The site on Prp, a ribosomal processing cysteine protease from Bacillaceae, posed a mixed chemical problem. Greasy helix and strand side chains lay beside glycine-rich loops and scattered acids, so a binder had to cover nonpolar surface while finding partners for any polar groups it took away from water.

The target sequence: MITAKILSADQRILGFEISGHAESGPYGHDLVCAAVSAVSFGAANALMEVAGCEPEIVQGGEGGYLKVILTGKDKEEEKALTLLEGLLISLRTIEQDYSQYITIIN

The starting binder, a nanobody: QVQLQESGGGLVQAGGSLRLSCKASGISVSASAVTWYRQAPGKERELVALINSGGFIMTVDSVKGRFTISRDNVQNTVYLEMNNLKPEDTAVYYCNAFDLAYFAGYWGQGTQVTVSS

Here is the predicted structure of the unmutated complex.
Amino acid sequence: MITAKILSADQRILGFEISGHAESGPYGHDLVCAAVSAVSFGAANALMEVAGCEPEIVQGGEGGYLKVILTGKDKEEEKALTLLEGLLISLRTIEQDYSQYITIIN
Amino acid sequence: QVQLQESGGGLVQAGGSLRLSCKASGISVSASAVTWYRQAPGKERELVALINSGGFIMTVDSVKGRFTISRDNVQNTVYLEMNNLKPEDTAVYYCNAFDLAYFAGYWGQGTQVTVSS
């Protein structure tokens, strides 16, 4: 099971934390893991490349783990928030068809 | 089986240079997000530099202009070129490669960098 958590304080999105494995297929053929990787790393890249953020990024050991936290070094705060909202919608889109493999905590 | 092996650490005088290597097997560095971290004694591990699968590079402010991350897809190796080294750069340096297809990170064993004043 993958758990995706949108991190917020005072009703503002600060980042995201994703952990676990979907186990939706054999190693190398796990479609849910691949989809989550694509949207989560895509969002992290867009935060850096489009919004000019310098987030804190924590990647886990042998388990699946990615945490990305906005640090206040944001050149385009509105773009950063929009990209994180886009990530939430992307993750919910995956969850719609694969709810036994991923859950979102908002 | 995925394996990462760091090399290139050692003892160097302040102002000196080192190049760290992270050689991967069982995973492609070109299809991975590869990150260098470091951990100084008594401190938490911190991100130093990242190169994503698309080639975008991020380097933290404390090493910006001094450290350069790069990737050699033919050798399946990621490098960290460290210039103008300072005593505060003393740490064990680890590479992490994140397999996007499996949502899993892999660590090397680390390489010691010691910068004497």
């Amino acid at each position: 099971m993958i758990t995706a958590k949108i991190l917020s304080a005072d009703q503002r999105i600060l980042g995201f934390e994703i952990s676990g494995h979907a186990e939706s297929g054999p190693y190398g053929h796990d479609l849910v893991c691949a989809a989550v990787s694509a949207v989560s790393f895509g969002a992290a890249n867009a935060l850096m490349e489009v919004a000019g953020c310098e987030p804190e990024i924590v990647q886990g050991g042998e388990g699946g783990y990615l945490k990305v936290i906005l640090t206040g070094k944001d050149k385009e705060e509105e773009k950063a928030l929009t990209l994180l909202e886009g990530l939430l919608i992307s993750l919910r889109t995956i969850e719609q068809d694969y709810s036994q493999y991923i859950t979102i905590i908002n | 089986q995925v394996q990462l092996q760091e090399s290139g650490g050692g003892l160097v005088q302040a102002g000196g240079s080192l190049r760290l290597s992270c050689k991967a097997s069982g995973i492609s560095v070109s299809a991975s997000a590869v990150t260098w971290y470091r951990q100084a004694p008594g401190k938490e591990r911190e991100l130093v530099a990242l190169i994503n699968s698309g080639g975008f590079i991020m380097t933290v402010d404390s090493v910006k202009g001094r450290f350069t991350i790069s990737r050699d897809n033919v050798q399946n190796t990621v490098y960290l070129e460290m210039n103008n080294l300072k005593p505060e750069d003393t740490a064990v340096y680890y590479c992490n490669a994140f397999d996007l297809a499996y949502f899993a990170g892999y660590w090397g064993q680390g390489t010691q960098v010691t910068v004497s004043s």

Numbering runs sequentially along each chain, not by an antibody scheme. All structures and outcomes here were computed, with each effect inferred by comparing modelled interfaces, and none was measured. Each design was made from the best one so far, called the parent. Substitutions are always in the binder.

## Design 1: G105T

Consider G105T: relative to the parent, predicted affinity was lowered. G105, in CDR3, only grazed the target loop from G60 to G63, and the threonine variant could not be placed reliably. Glycine allows close backbone approach and unusual torsion angles, either of which a β-branched side chain may have prevented.

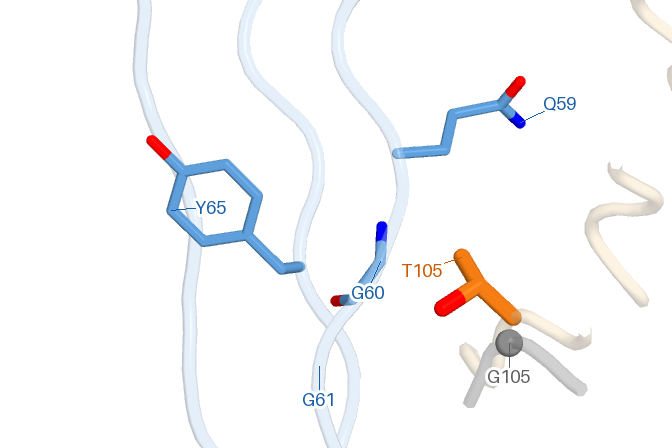
G105T near target Q59, G60, G61 and Y65, with the old side chain gray, the new one orange and target residues blue. These views use one predicted model apiece and draw its polar contacts as dashes; only those that persist from model to model count as bonds in the text.

## Design 2: D99I

With D99I, the binder likely ranked below the parent. The CDR3 aspartate had hydrogen-bonded to target Y27, which an isoleucine side chain cannot do. The model settled on no dependable complex, so the new contacts were unknown, but a hydrocarbon plausibly suited this polar spot poorly.

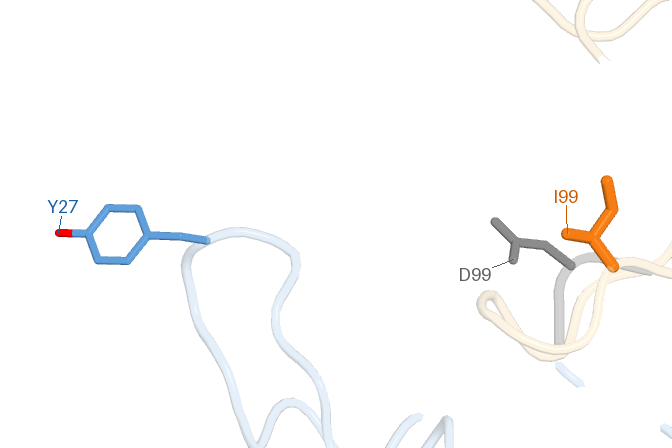
D99I beside target Y27.

## Design 3: F98N

For F98N, the predicted outcome was a loss of affinity. F98, also in CDR3, had rested against target F41 and Q59, and the variant's binding mode was left uncertain. A small polar amide was presumably a poor replacement for a phenyl ring covering an aromatic residue on the target helix.

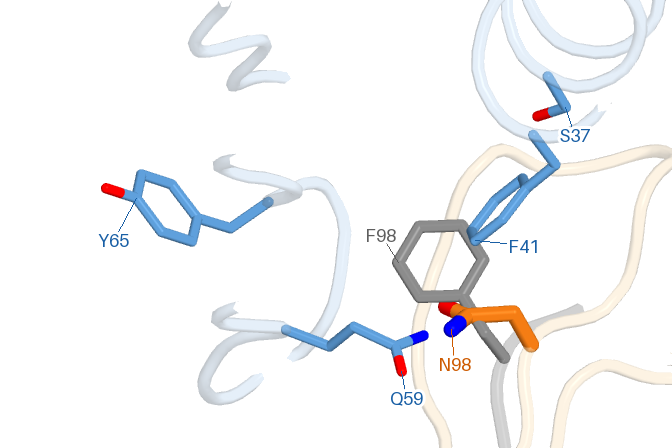
F98N with target S37, F41, Q59 and Y65.

## Design 4: N96G and L100N

The variant carrying N96G and L100N was predicted to bind less strongly than the parent. In CDR3, N96 had hydrogen-bonded to target Q59 and the backbone of G60. L100 had lain against target S37 and F41 while its backbone hydrogen-bonded to S37. No trustworthy arrangement emerged for the variant. It gave up both a polar anchor and a greasy side chain, so the blame could not be assigned to either.

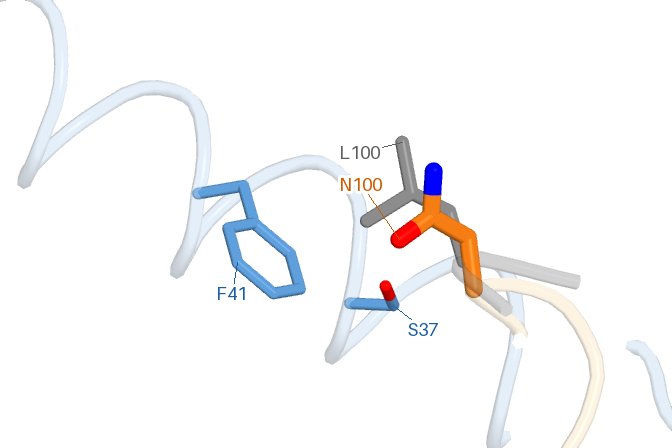
L100N with target S37 and F41.

## Design 5: L50V

The L50V variant's modelled affinity was lower than the parent's. L50, in CDR2, had only brushed target M48, I57 and Q59, yet the valine version could not be docked with confidence. Such light contacts did not explain the loss, though leucine may have been supporting neighbouring binder side chains.

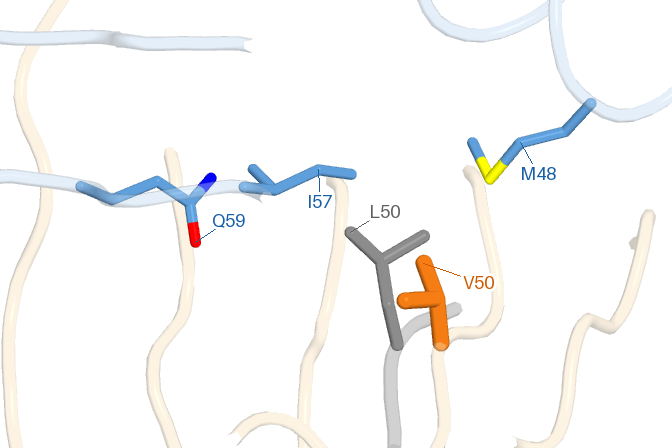
L50V near target M48, I57 and Q59.

## Design 6: F98Y

Against the parent, F98Y likely lost on binding. Tyrosine kept the ring that had met target F41 and Q59, but the predicted complex became unreliable. Aromaticity alone was apparently not enough: the added hydroxyl may have lacked room or a hydrogen-bonding partner.

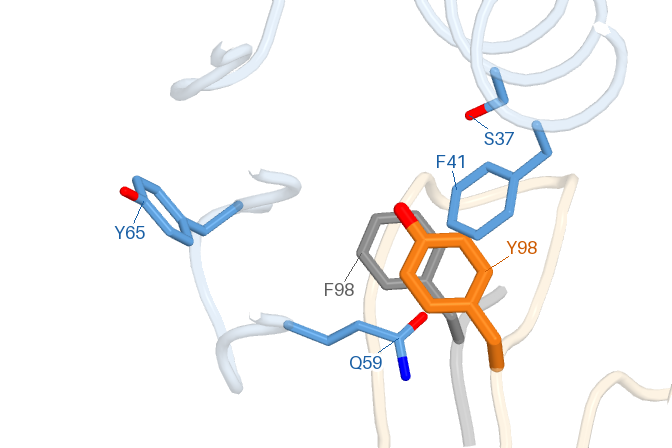
F98Y with target S37, F41, Q59 and Y65.

## Design 7: N52M and M58Y

Consider N52M together with M58Y: predicted affinity was raised relative to the parent. In CDR2, N52 had touched target N45 and hydrogen-bonded to N45 and E49. Methionine gave up those bonds, stayed against N45 and reached F41. At position 58, tyrosine sat on target M48 as methionine had. Elsewhere, binder F56 gained contact with N45, and the salt bridge from binder K64 to target E54 disappeared.

Broader nonpolar coverage of the helix seemingly outweighed the lost polar interactions, which at an exposed surface must compete with water. Neither substitution was tested alone, so the credit belonged to the pair. This design became the parent.

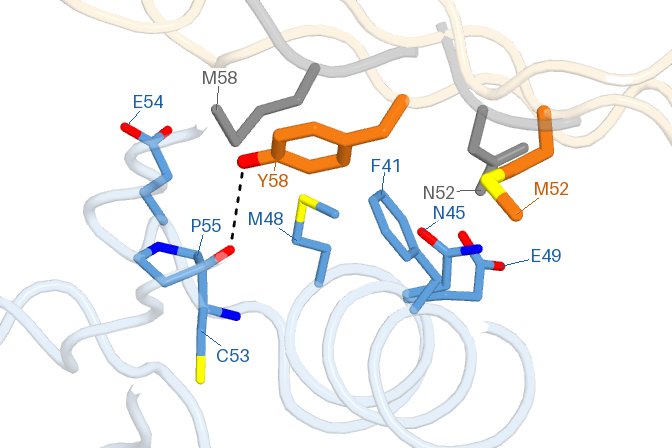
N52M and M58Y with target residues including F41, N45, M48, E49 and E54.

## Design 8: N96S

With N96S, the binder was expected to rank below the new parent. There, N96 both hydrogen-bonded to target Q59 and nestled against it. Serine kept the bond but lost the packing, and framework L47 lost contact with target I57. The shorter side chain apparently supplied the polarity without filling the space.

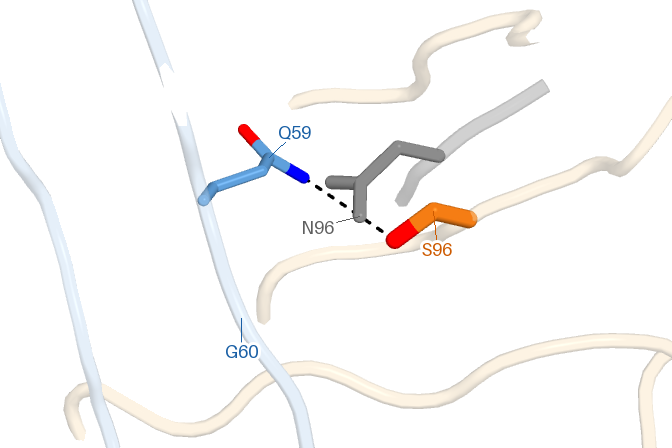
N96S beside target Q59 and G60.

## Design 9: N96Y

For N96Y, the prediction was a loss of affinity. Tyrosine leaned on target Q59 and G60 but made no hydrogen bond to Q59, and binder F103 lost its contact with target L66. Read alongside serine, this suggested that position 96 needed both the hydrogen bond and a close fit, which asparagine provided together.

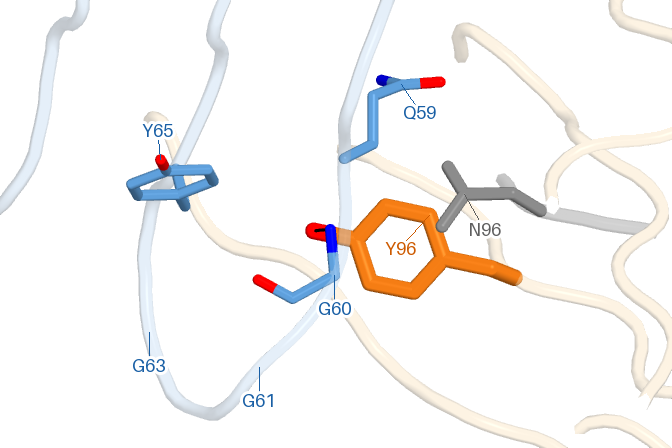
N96Y with target Q59, G60, G61, G63 and Y65.

## Design 10: L100V

The L100V variant was computed to bind less strongly than the parent. Leucine had covered target S37 and F41, with its backbone hydrogen-bonded to S37, whereas valine yielded no convincing bound structure. Valine is still hydrophobic, but it is shorter and branches closer to the backbone, so reach and shape probably mattered here.

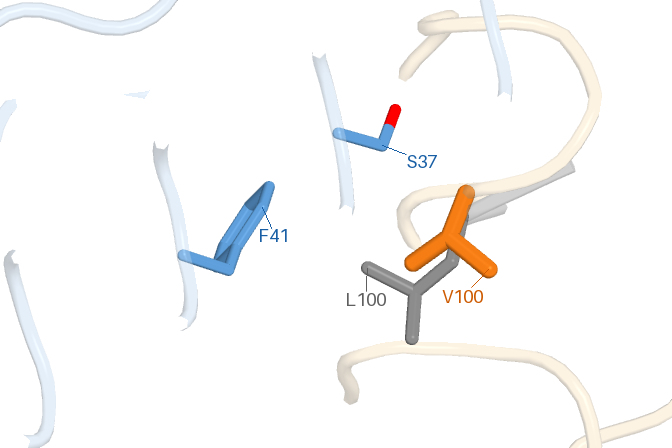
L100V with target S37 and F41.

## Design 11: F98T

The F98T variant's predicted affinity was far lower than the parent's. F98 lay against target F41 in this parent too, and with threonine the model found no clear way to seat the binder. As with asparagine, a small polar residue probably could not replace the ring's broad nonpolar face.

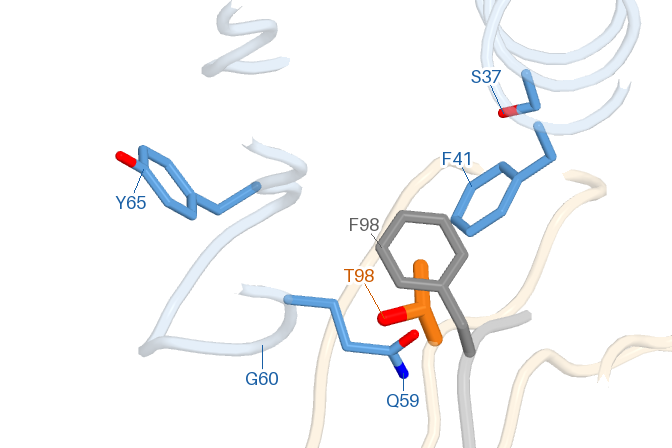
F98T with target S37, F41, Q59, G60 and Y65.

## Design 12: F103G

Against the parent, F103G likely lost on binding by a wide margin. This CDR3 phenylalanine had fitted among target I18, C33, V36, S37, G64 and L66, a largely hydrophobic pocket between helix and strands. The variant's placement was uncertain. Removing the side chain would be expected to empty that pocket and loosen the loop as well.

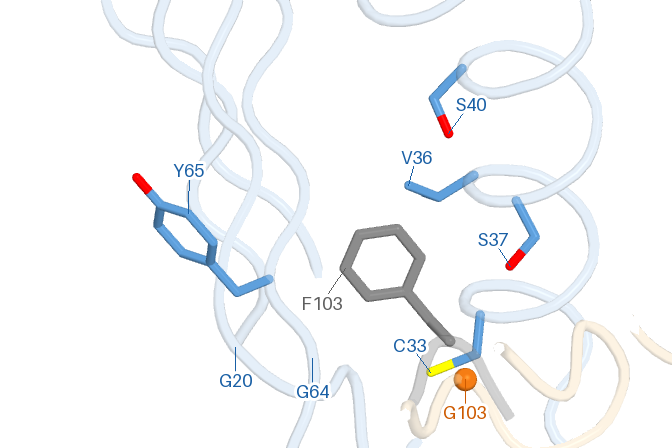
F103G laid onto the earlier design's pose, with target residues including C33, V36, S37 and G64.

## Design 13: Y102E and F103N

Consider Y102E with F103N: predicted affinity fell far below the parent's. Y102, in CDR3, had rested on target H21 and Y27, with a backbone hydrogen bond to H21, while F103 filled the neighbouring pocket. No credible complex was obtained. Given the glycine result, losing F103 could have been enough, so this pair said little about glutamate at 102.

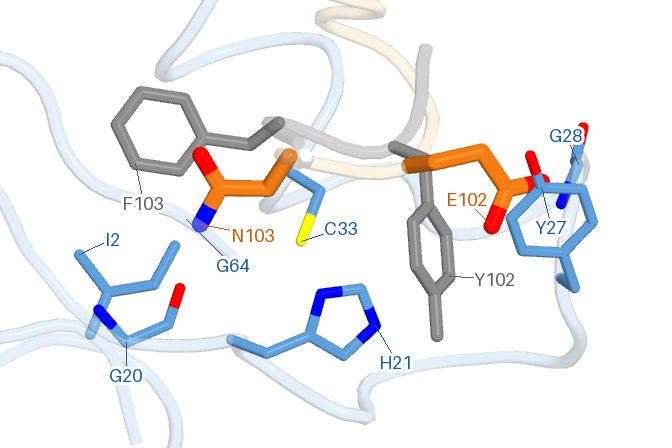
Y102E and F103N laid onto the earlier design's pose, with target residues including H21, Y27, C33 and G64.

## Design 14: Y102A

With Y102A, the binder likely ranked above the parent. Alanine no longer packed against target H21, but it kept the backbone hydrogen bond to that residue and still touched Y27. Binder Y106 also regained a hydrogen bond to Y27 that had been present in the starting design. The useful interaction at 102 thus seemed to come mainly from the backbone, and removing the ring may have let the loop settle better. Y102A was carried forward with N52M and M58Y.

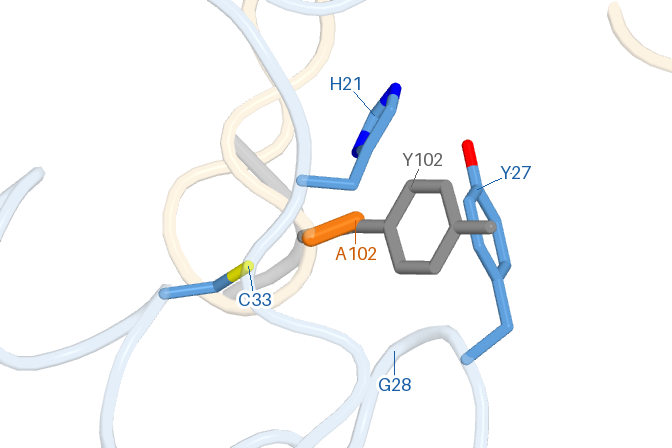
Y102A with target H21, Y27, G28 and C33.

## Design 15: F98S and A102L

For F98S with A102L, the predicted outcome was a large loss of affinity. In the parent, F98 met target F41, while A102 touched Y27 and bonded through its backbone to H21. The variant's position on the target was unresolved. Serine fitted the pattern of every earlier replacement of F98, so leucine at 102 could not be judged separately.

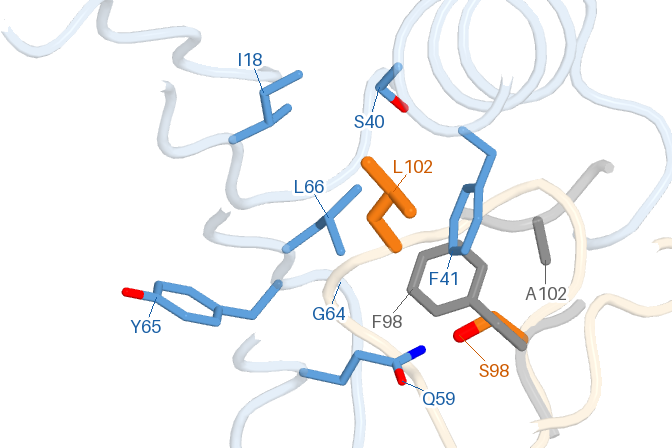
F98S and A102L laid onto the earlier design's pose, with target residues including S40, F41, Q59 and Y65.

## Design 16: F56M

The F56M variant was predicted to bind less strongly than the parent. F56, in CDR2, had spanned target N45 and E49, whereas methionine touched only N45. A flat, rigid ring probably covered this stretch of helix better than a narrow, flexible chain, even though the residues beneath were polar.

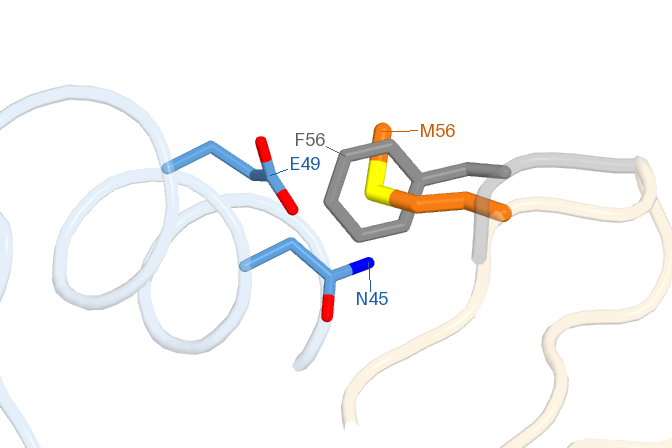
F56M with target N45 and E49.

## Design 17: D99E

The D99E variant's computed affinity was higher than the parent's. By this stage, D99 had no consistent contact with the target. Glutamate just reached target Y27 and G28, and binder A101 gained a backbone-to-backbone hydrogen bond with target D30. Glutamate's own contacts were light, so the benefit may have come through a small shift of the loop. Unlike isoleucine, it added length while keeping the charge. The substitution was retained.

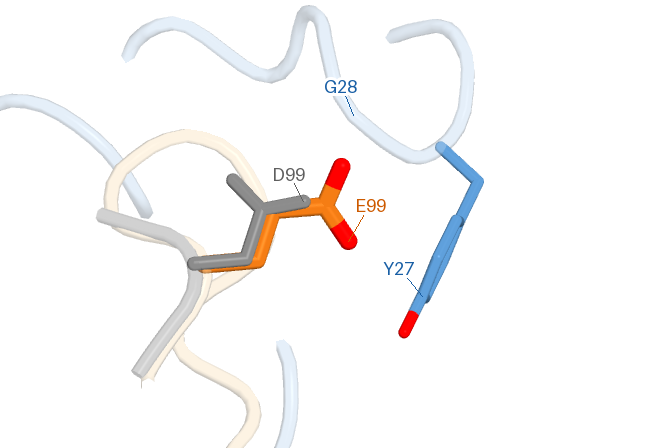
D99E beside target Y27 and G28.

## The resulting binder

Design 17 was the best overall, combining N52M, M58Y, Y102A and D99E. It was predicted to bind far better than the starting nanobody, and its interface was modelled with confidence.

Its sequence: QVQLQESGGGLVQAGGSLRLSCKASGISVSASAVTWYRQAPGKERELVALIMSGGFIYTVDSVKGRFTISRDNVQNTVYLEMNNLKPEDTAVYYCNAFELAAFAGYWGQGTQVTVSS

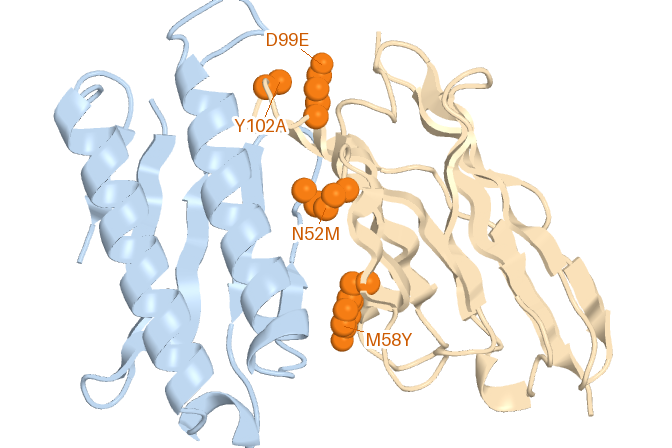
The whole final complex, with the target pale blue, the binder pale orange and side chains that differ from the start as orange spheres.

## What this target wants

The predictions favored a hydrophobic core in CDR3, with F103 in the pocket around target I18, C33 and V36, F98 against target F41, and L100 across target S37 and F41. In CDR2, they favored M52 and Y58 as a pair, meeting target F41 and M48, and the ring of F56 over target N45 and E49.

Around that core, the preferred chemistry was more polar or compact. Asparagine at binder position 96 both fitted against and hydrogen-bonded to target Q59. An acid suited 99, with glutamate ahead of aspartate, and alanine sufficed at 102. Binder A101, A102 and G105 made backbone hydrogen bonds to target D30, H21 and G63, respectively.

The models argued against removing the ring at 98 or 103, adding a hydroxyl at 98, shortening L50 or L100 to valine, and placing isoleucine at 99 or threonine at 105. On this target, they favored side chains matched closely in shape, since even conservative swaps often lowered predicted affinity.